The starting design is a 78-residue minibinder modelled against a Bradyrhizobium protein containing a peptidase S9 prolyl oligopeptidase catalytic domain.

Target sequence: MRQIIFSMVVVLSFSSAHAEMVKIPWHTSAQSSPWIPGNDYIDGWTKNFMDGTIEEKRKVKAEGELQADMMRPQGAKGLIPFVIMLHGCDGFGRVEKKWGRDYGGRLVGAGYGVLLLDSFGSRGLGPDGVCADPSQLTWARRRADDAYAALDWLIGQKIADPKQVYVLGRSNGATTTLIIMNRAIGDLHEHMFAGGFAMQPSCYLMKSVEFYAPVHLFLAEKDEATSPVLCGQMAESKRSIPVKSVLWKEANHSFEDHEPIHVFHGYHVGYNAAAAEGTIKAIISVLNEAKKAQN

Starting binder: MSEEFEEMKKLRTIKELKEYLEENNKDLLKVLDKYLEENDVKPEDVDYSDFQFMLGSFVFYVYSNYSEDEDVYKFIFV

Predicted complex (target, then binder):
């Protein structure tokens, strides 16, 4: 009898998720609009943006390529369900990549493809990204176009099941998720998402938004950056497709980050184990139930 | 964007914004009050990060509806 721990290397290699960098073409939709849902000035903001009268338009190309990290279950055959993951306002640095590996690895382990979409790297936005600036609104709206480009790419490559592509965003990426799922935005696109998961979004002016598929909110009770108050009000509003929410007691913004509580851009952030684990378990439960219904 | 808008960006609450506008542009304060009423916004519900989304939305509202009001427009954009 002589089994060395080292022979378990073969087992570990079969459990590894494989990441592949891909490049995704994007373009600004001629019908792009601000994130402000269901209101009369969406087209006016788009016109001003396109005419270059807002500072942000002068720095933004009409088209280009995005980088993304793709992960798939080993041995996946045919079209599979996918989750497009959207980073926060600070970009796709070390912390955001760790979130992508942690949650993305859980999703891959559950049978889902994952696309970690980097909206900022190819645009030269640094590690502080767009945090603490009104341009967060413009970027959340632009990143919605990025997500739809990624959806189109997955379908066009014959990688993802067109009926089972989801979006999962955190912070600014969560606000982007709410914009993506707005029926008024979805109606501009050929392909639509099957649902959205928003971790700590801004819910400013979201109360009257109609979503075209299920939306799930994961909120932190102590969140100083994106207060759960407006999101609670939005989730209580009557809709044809209900919004579901979870409020994690004692959690701060960025509860999924394995960092002690600290101050980031003037607000407390940091890890909460119950919230971090509870959130990914709830997401996988929703995805698994939806997958069963498709069959 | 104006120097006054750069000062507005440093604020963290709607209360602070109202105080700033009361001292610096009462016409724009009236526009802010109308914007808040039309959107059913309670100032106390909007804190630091939501303030930046509010400010961006308000700037768009001013541009879309008050581009011919030189006192209001220039305070933000010039």
């Amino acid at each position: 009898m002589r089994q060395i721990i080292f022979s378990m290397v073969v087992v570990l290699s079969f459990s590894s998720a494989h990441a592949e960098m891909v490049k995704i073409p994007w373009h600004t939709s001629a019908q792009s609009s601000p994130w402000i849902p269901g209101n009369d000035y969406i087209d006016g903001w788009t016109k001003n943006f396109m005419d270059g009268t807002i500072e942000e338009k002068r720095k933004v190309k009409a088209e280009g390529e995005l980088q993304a990290d793709m992960m798939r279950p080993q041995g996946a055959k045919g079209l599979i369900p996918f989750v497009i993951m959207l980073h926060g306002c600070d970009g796709f640095g070390r912390v955001e990549k760790k979130w992508g590996r942690d949650y993305g690895g859980r999703l891959v382990g559950a049978g889902y493809g994952v696309l970690l979409l980097d909206s900022f790297g190819s645009r030269g936005l640094g590690p502080d990204g767009v945090c603490a600036d009104p341009s967060q609104l413009t970027w959340a709206r632009r990143r919605a176009d990025d997500a739809y480009a990624a959806l189109d790419w997955l379908i066009g490559q014959k990688i993802a099941d067109p009926k089972q592509v989801y979006v999962l965003g955190r912070s600014n990426g969560a606000t982007t998720t709410l914009i993506i799922m707005n029926r008024a935005i979805g109606d501009l696109h050929e392909h639509m998402f099957a649902g959205g998961f928003a971790m700590q979004p801004s819910c400013y002016l979201m109360k009257s938004v109609e979503f075209y598929a299920p939306v799930h909110l994961f909120l932190a009770e102590k969140d100083e950056a994106t207060s759960p108050v407006l999101c609670g009000q939005m989730a209580e509003s009557k809709r044809s497709i209900p919004v579901k929410s979870v409020l994690w007691k004692e959690a701060n913004h960025s509860f999924e980050d394995h960092e002690p509580i600290h101050v980031f851009h003037g607000y407390h952030v940091g890890y909460n184990a119950a919230a971090a684990e509870g959130t990914i378990k709830a997401i996988i439960s929703v995805l698994n139930e939806a997958k069963k219904a498709q069959n | 964007m104006s120097e006054e808008f750069e000062e507005m960006k440093k604020l963290r609450t709607i209360k602070e914004l109202k105080e700033y506008l009361e001292e610096n542009n009462k016409d724009l304060l009236k526009v802010l009050d109308k914007y808040l009423e039309e959107n059913d916004v309670k100032p106390e519900d909007v804190d630091y990060s939501d303030f930046q989304f509010m400010l961006g939305s308000f700037v768009f509202y001013v541009y879309s509806n008050y581009s011919e009001d030189e006192d209001v427009y220039k305070f933000i954009f010039v």

All structures and binding outcomes here are in silico predictions, not measurements.

The binder sits mainly on its fourth helix. Its Phe53 lies among target Gln136, Leu137, Thr175, Ser202 and Tyr204, and its Asp50 hydrogen-bonds to target Ser202. Binder Tyr35, Val41, Val46 and Met54 gather around target Tyr204, while binder Lys9 forms a salt bridge with target Asp133.

The first round changes binder Arg12 to Met, Ser57 to Ala and Tyr63 to Val, and in silico it looks like a large downgrade. The variant cannot be placed reliably. Arg12 has a hydrogen bond to lose, to the backbone of target Gly266, whereas the other two residues only graze the target.

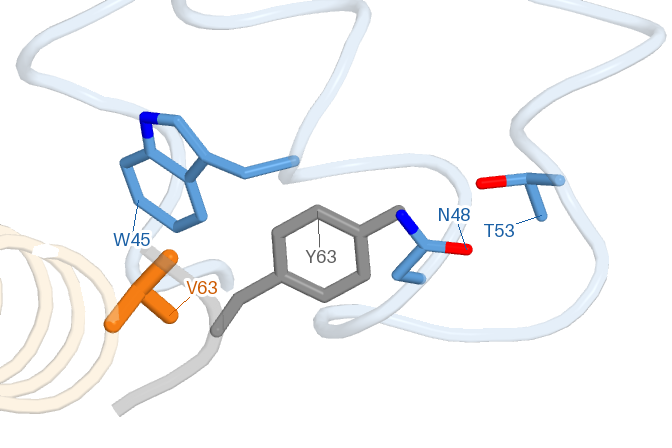
Tyr63 to Val near target Trp45, Asn48 and Thr53, with the old side chain gray, the new one orange and target residues blue. The close-ups each come from a single predicted structure, whose polar contacts are dashed; the text counts only contacts that most of the models share.

Combining Gln52 to Phe, Met54 to Ile and Tyr63 to Lys is predicted to reduce affinity sharply. No dependable pose emerges. In the current lead, Gln52 rests against target Ala132, Asp133 and Pro134, where a phenyl ring may be too bulky.

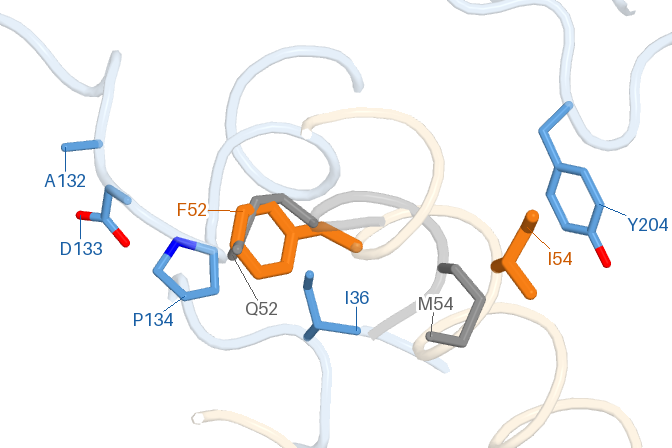
Gln52 to Phe and Met54 to Ile, with target Ala132, Asp133, Pro134 and Tyr204.

In silico, Met1 to Ile with Asn39 to Gln should lower affinity. Met1 has no lasting target contact, so disturbed packing of Asn39 against target Leu205 seems the likelier cause, though the new pose is too uncertain to confirm it.

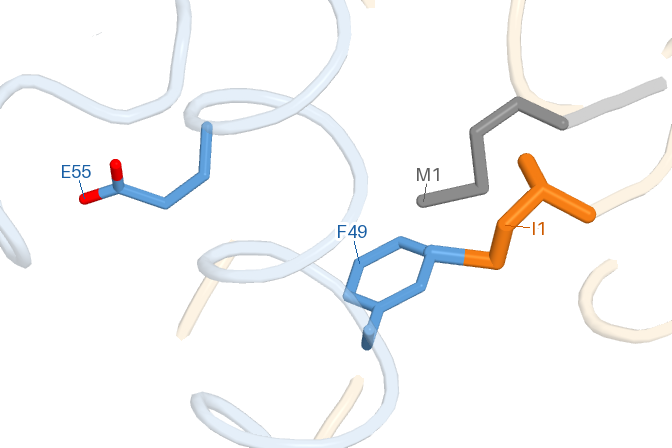
Met1 to Ile, with target Phe49 and Glu55.

The predicted outcome of Ser49 to Val and Phe60 to Met is a large loss of binding. Valine lacks the hydroxyl that bonds to the backbone of target Ala225, and methionine replaces a ring lying against target Tyr41 and Trp45. Without a trustworthy pose, the cause stays open.

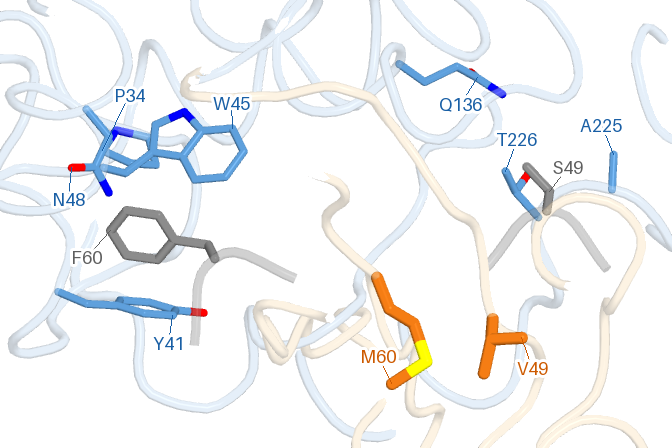
Ser49 to Val and Phe60 to Met, overlaid on the earlier pose, with target Tyr41, Trp45, Ala225 and Thr226.

With Asp45 to Val and Ser57 to Asn, the binder is predicted to fall far below the current lead. Its placement is unclear, but a valine side chain cannot keep the hydrogen bond from Asp45 to target Gln233, and asparagine might crowd target Leu137 and Tyr204.

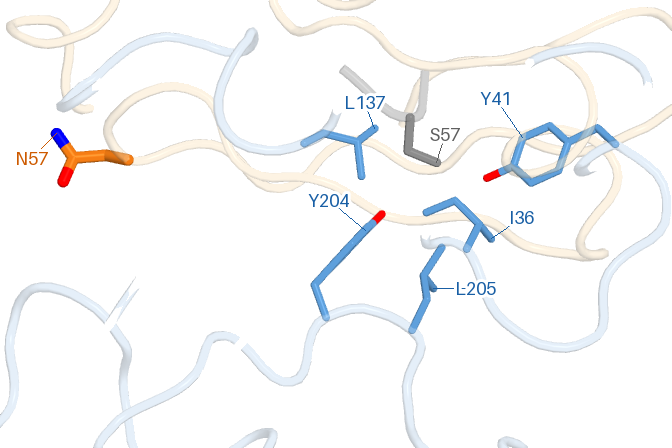
Ser57 to Asn, overlaid on the earlier pose, with target Leu137, Tyr204 and Leu205.

Checked in silico, Asp47 to Glu, Phe53 to Leu and Phe60 to Ile look like a severe downgrade. The complex is poorly defined. Leucine may fill the space between target Leu137 and Tyr204 less well than Phe53 does, although this round does not isolate that mutation.

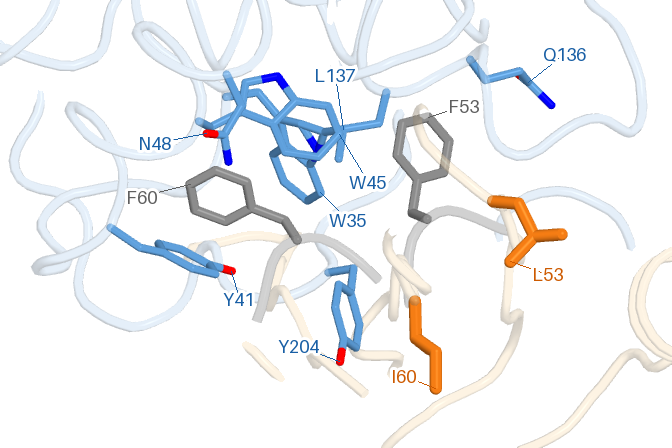
Phe53 to Leu and Phe60 to Ile, overlaid on the earlier pose, with target Tyr41, Trp45, Leu137 and Tyr204.

The variant carrying Asp47 to Tyr, Met54 to Phe and Ser64 to Tyr has much lower predicted affinity. It finds no convincing position. Aromatic bulk replaces two glancing contacts and the flexible methionine against target Tyr204, so crowding is plausible.

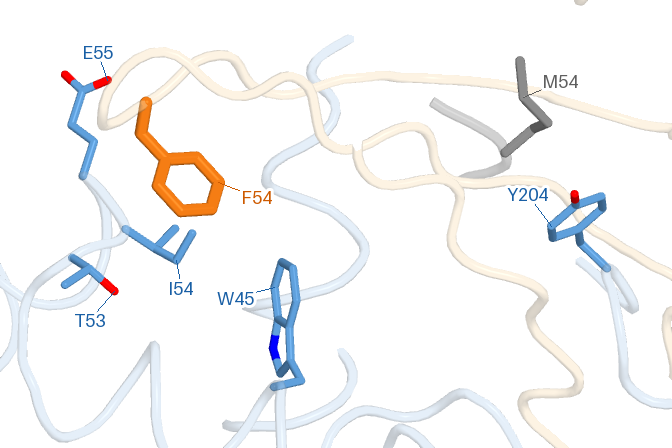
Met54 to Phe, overlaid on the earlier pose, with target Trp45 and Tyr204.

By computation, Ser49 to Asn with Met54 to Leu should lower affinity greatly. These modest mutations reshape side chains that meet target Ala225 and Thr226, and target Tyr204, respectively. No reliable new contacts are available to explain so large an effect.

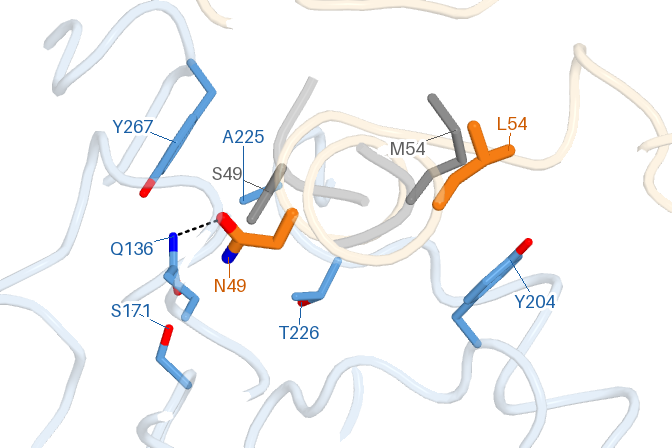
Ser49 to Asn and Met54 to Leu, with target Tyr204, Ala225 and Thr226.

The modelled result of Lys9 to Arg, Asp45 to Ser and Val46 to Gly is a heavy loss of binding. The pose is unresolved. Arginine retains the charge that pairs with target Asp133, so suspicion falls on the binder loop, where serine may fall short of target Gln233 and glycine offers target Tyr204 no side chain.

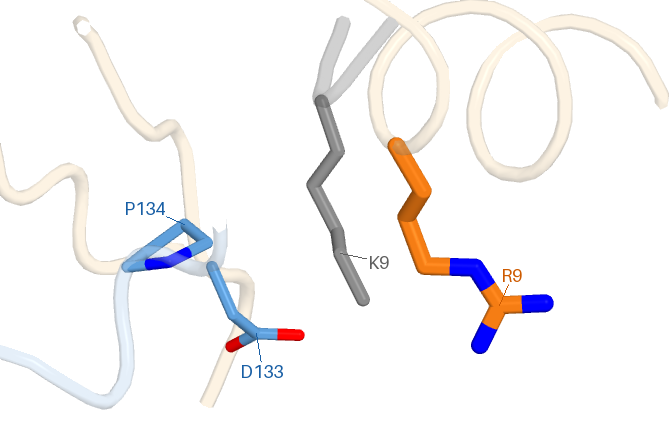
Lys9 to Arg, overlaid on the earlier pose, with target Asp133 and Pro134.

With Asp50 to Leu, Phe53 to Thr and Phe60 to Val, the binder is expected to underperform the current lead, still the starting design, by a wide margin. No credible arrangement appears, perhaps because both the hydrogen bond to target Ser202 and the neighbouring Phe53 ring are removed.

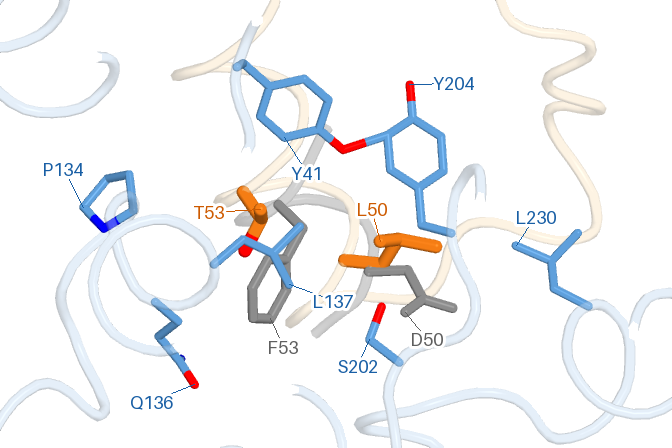
Asp50 to Leu and Phe53 to Thr, with target Leu137, Ser202, Tyr204 and Leu230.

Checked in silico, Gln52 to Leu, Phe60 to Glu and Tyr63 to Gln look like a large upgrade. Leu52 keeps the contacts with target Ala132, Asp133 and Pro134, and its nonpolar surface may suit the alanine and proline better. Glu60 leaves target Tyr41 but stays against Trp45. Where Tyr63 only brushed the target, Gln63 hydrogen-bonds to the backbone of target Gly44 and Trp45. Elsewhere, binder Arg12 and Asp45 gain hydrogen bonds to target His265 and Ser227, respectively. The credit cannot be divided, and all three mutations pass into the current lead.

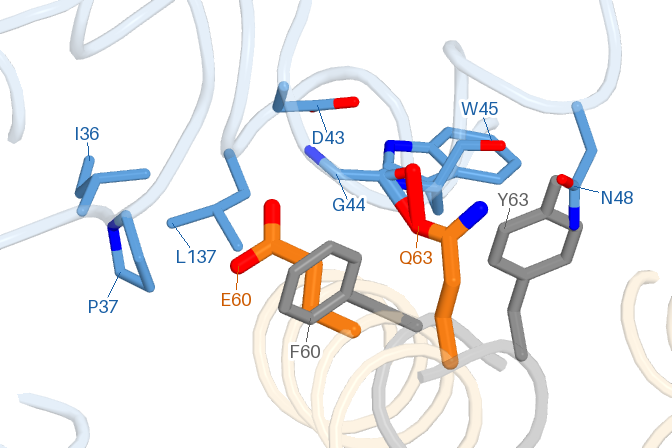
Phe60 to Glu and Tyr63 to Gln, with target Gly44, Trp45 and Asn48.

Together, Asp40 to Val, Asp50 to Ser and Glu60 to Phe are predicted to reduce affinity strongly. Binder position 40 has no steady contact either way. Ser50 still bonds to target Ser202 and now meets Tyr204, but loses the aspartate's ties to target Ala225, Thr226, Ser227 and Leu230. Phe60 lies against target Tyr41, Gly44 and Trp45. Backbone hydrogen bonds from binder Asp45 and Tyr48 also vanish, suggesting that Asp50 helps organise its neighbours.

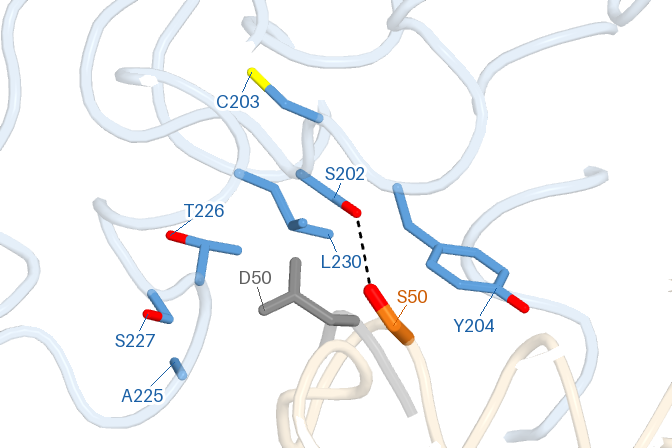
Asp50 to Ser, with target Ser202, Ala225, Ser227 and Leu230.

In silico, Asp40 to Phe with Gln63 to Asn should lower affinity substantially. Position 40 remains unengaged. Asn63, one methylene shorter, loses the hydrogen bonds to the backbone of target Gly44 and Trp45, so reach probably matters. The salt bridge between binder Lys9 and target Asp133 disappears too.

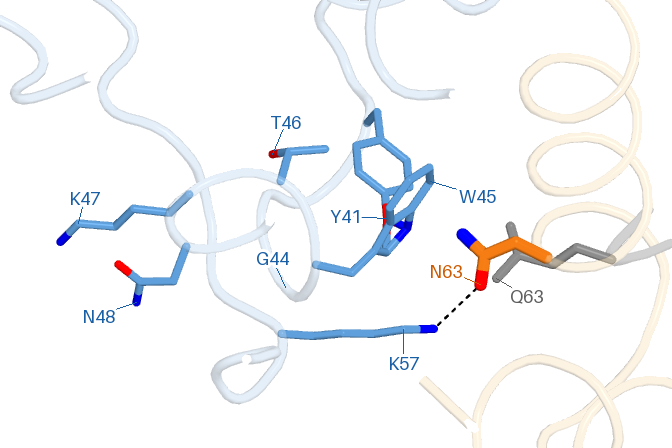
Gln63 to Asn, with target Tyr41, Gly44 and Trp45.

The predicted outcome of Asp47 to Asn and Ser49 to Ile is a gain in binding. Asn47 stays against target Glu224, Ala225 and Ser227 and adds a hydrogen bond to the backbone of target Asp223; a neutral amide plausibly suits this acidic loop better than a carboxylate. Ile49 keeps the backbone bond to target Ala225 and extends its packing to target Thr226 and Tyr267. Since the similar valine appeared in an earlier losing round, any benefit may depend on context. Binder Glu60 also gains a salt bridge with target Arg141. Both mutations are carried forward.

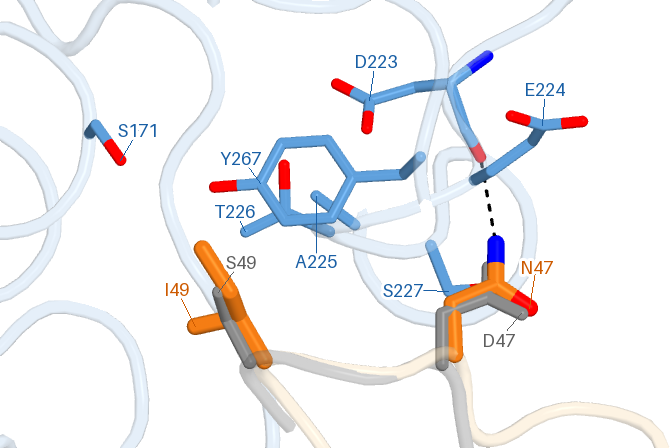
Asp47 to Asn and Ser49 to Ile, with target Asp223, Ala225, Thr226 and Tyr267.

With Leu55 to Phe and Glu60 to Tyr, the binder is predicted to trail the current lead badly. Phe55 meets target Pro134 as leucine does, while Tyr60 trades the salt bridge with target Arg141 for packing against target Asp40, Tyr41 and Gly44. Binder Lys9 loses its salt bridge and Arg12 its hydrogen bonds. A new pairing of binder Asp40 with target Lys207 apparently cannot compensate.

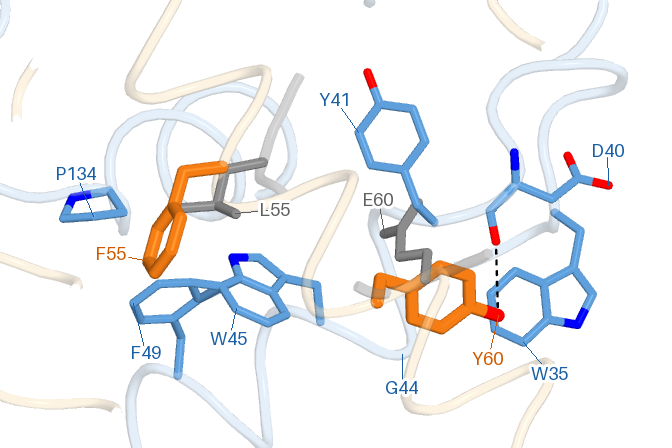
Leu55 to Phe and Glu60 to Tyr, with target Asp40, Tyr41, Gly44 and Pro134.

Checked in silico, Leu52 to Gln, Met54 to Ala and Val59 to Ala look like a downgrade. Gln52 gains a hydrogen bond to target Gln136 but gives up target Ala132 and Pro134, consistent with a preference for nonpolar packing there. Ala54 still reaches target Tyr204, and Ala59 loses only a faint contact with target Phe49. Binder Asp40 again pairs with target Lys207, while the Glu60 salt bridge is lost.

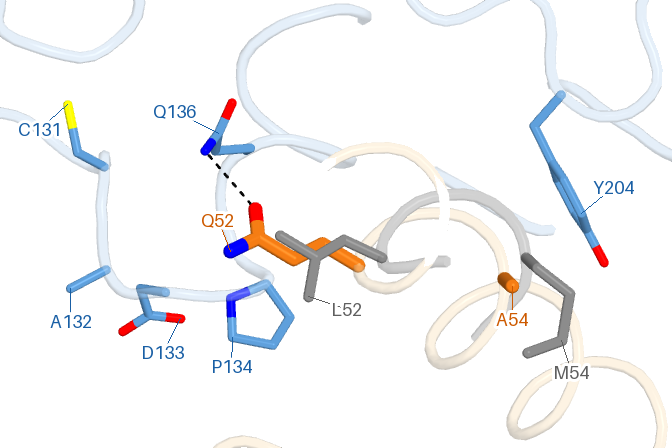
Leu52 to Gln and Met54 to Ala, with target Ala132, Pro134, Gln136 and Tyr204.

The best design overall carries Asp47 to Asn, Ser49 to Ile, Gln52 to Leu, Phe60 to Glu and Tyr63 to Gln. It is predicted to bind far better than the start, through a confidently modelled interface.

Final binder: MSEEFEEMKKLRTIKELKEYLEENNKDLLKVLDKYLEENDVKPEDVNYIDFLFMLGSFVEYVQSNYSEDEDVYKFIFV

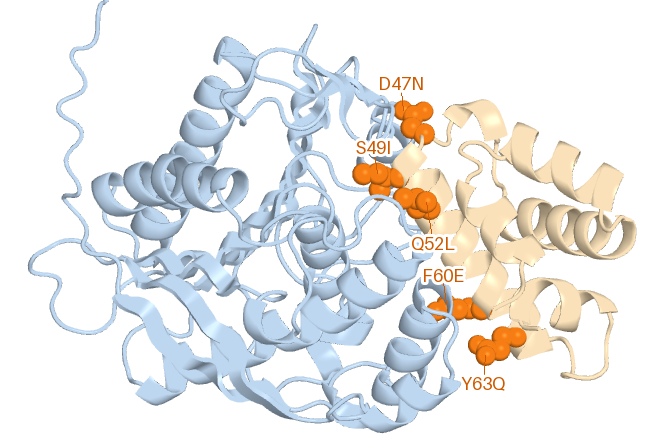
The final complex, with the target pale blue, the binder pale orange and the mutated side chains as orange spheres.

The predictions favor a binder that follows the target loop from Asp223 to Ser227, with a neutral amide at binder position 47, isoleucine at 49 and aspartates at 45 and 50. They favor an aromatic Phe53 between target Leu137 and Tyr204, Val46 and Met54 beside that tyrosine, and leucines at 52 and 55 against target Pro134. Around this core, they favor complementary charges, with Lys9 facing target Asp133 and Glu60 facing target Arg141, along with Arg12 bonding to the target backbone. Glutamine fares best at binder position 63, although its hydrogen bonds are not among the final contacts.

The predictions disfavor variants that shrink Phe53, remove the carboxylate at 45 or 50, replace Met54, or put hydrophobic or aromatic residues at 60. Because every round combines mutations, each of these preferences remains an inference.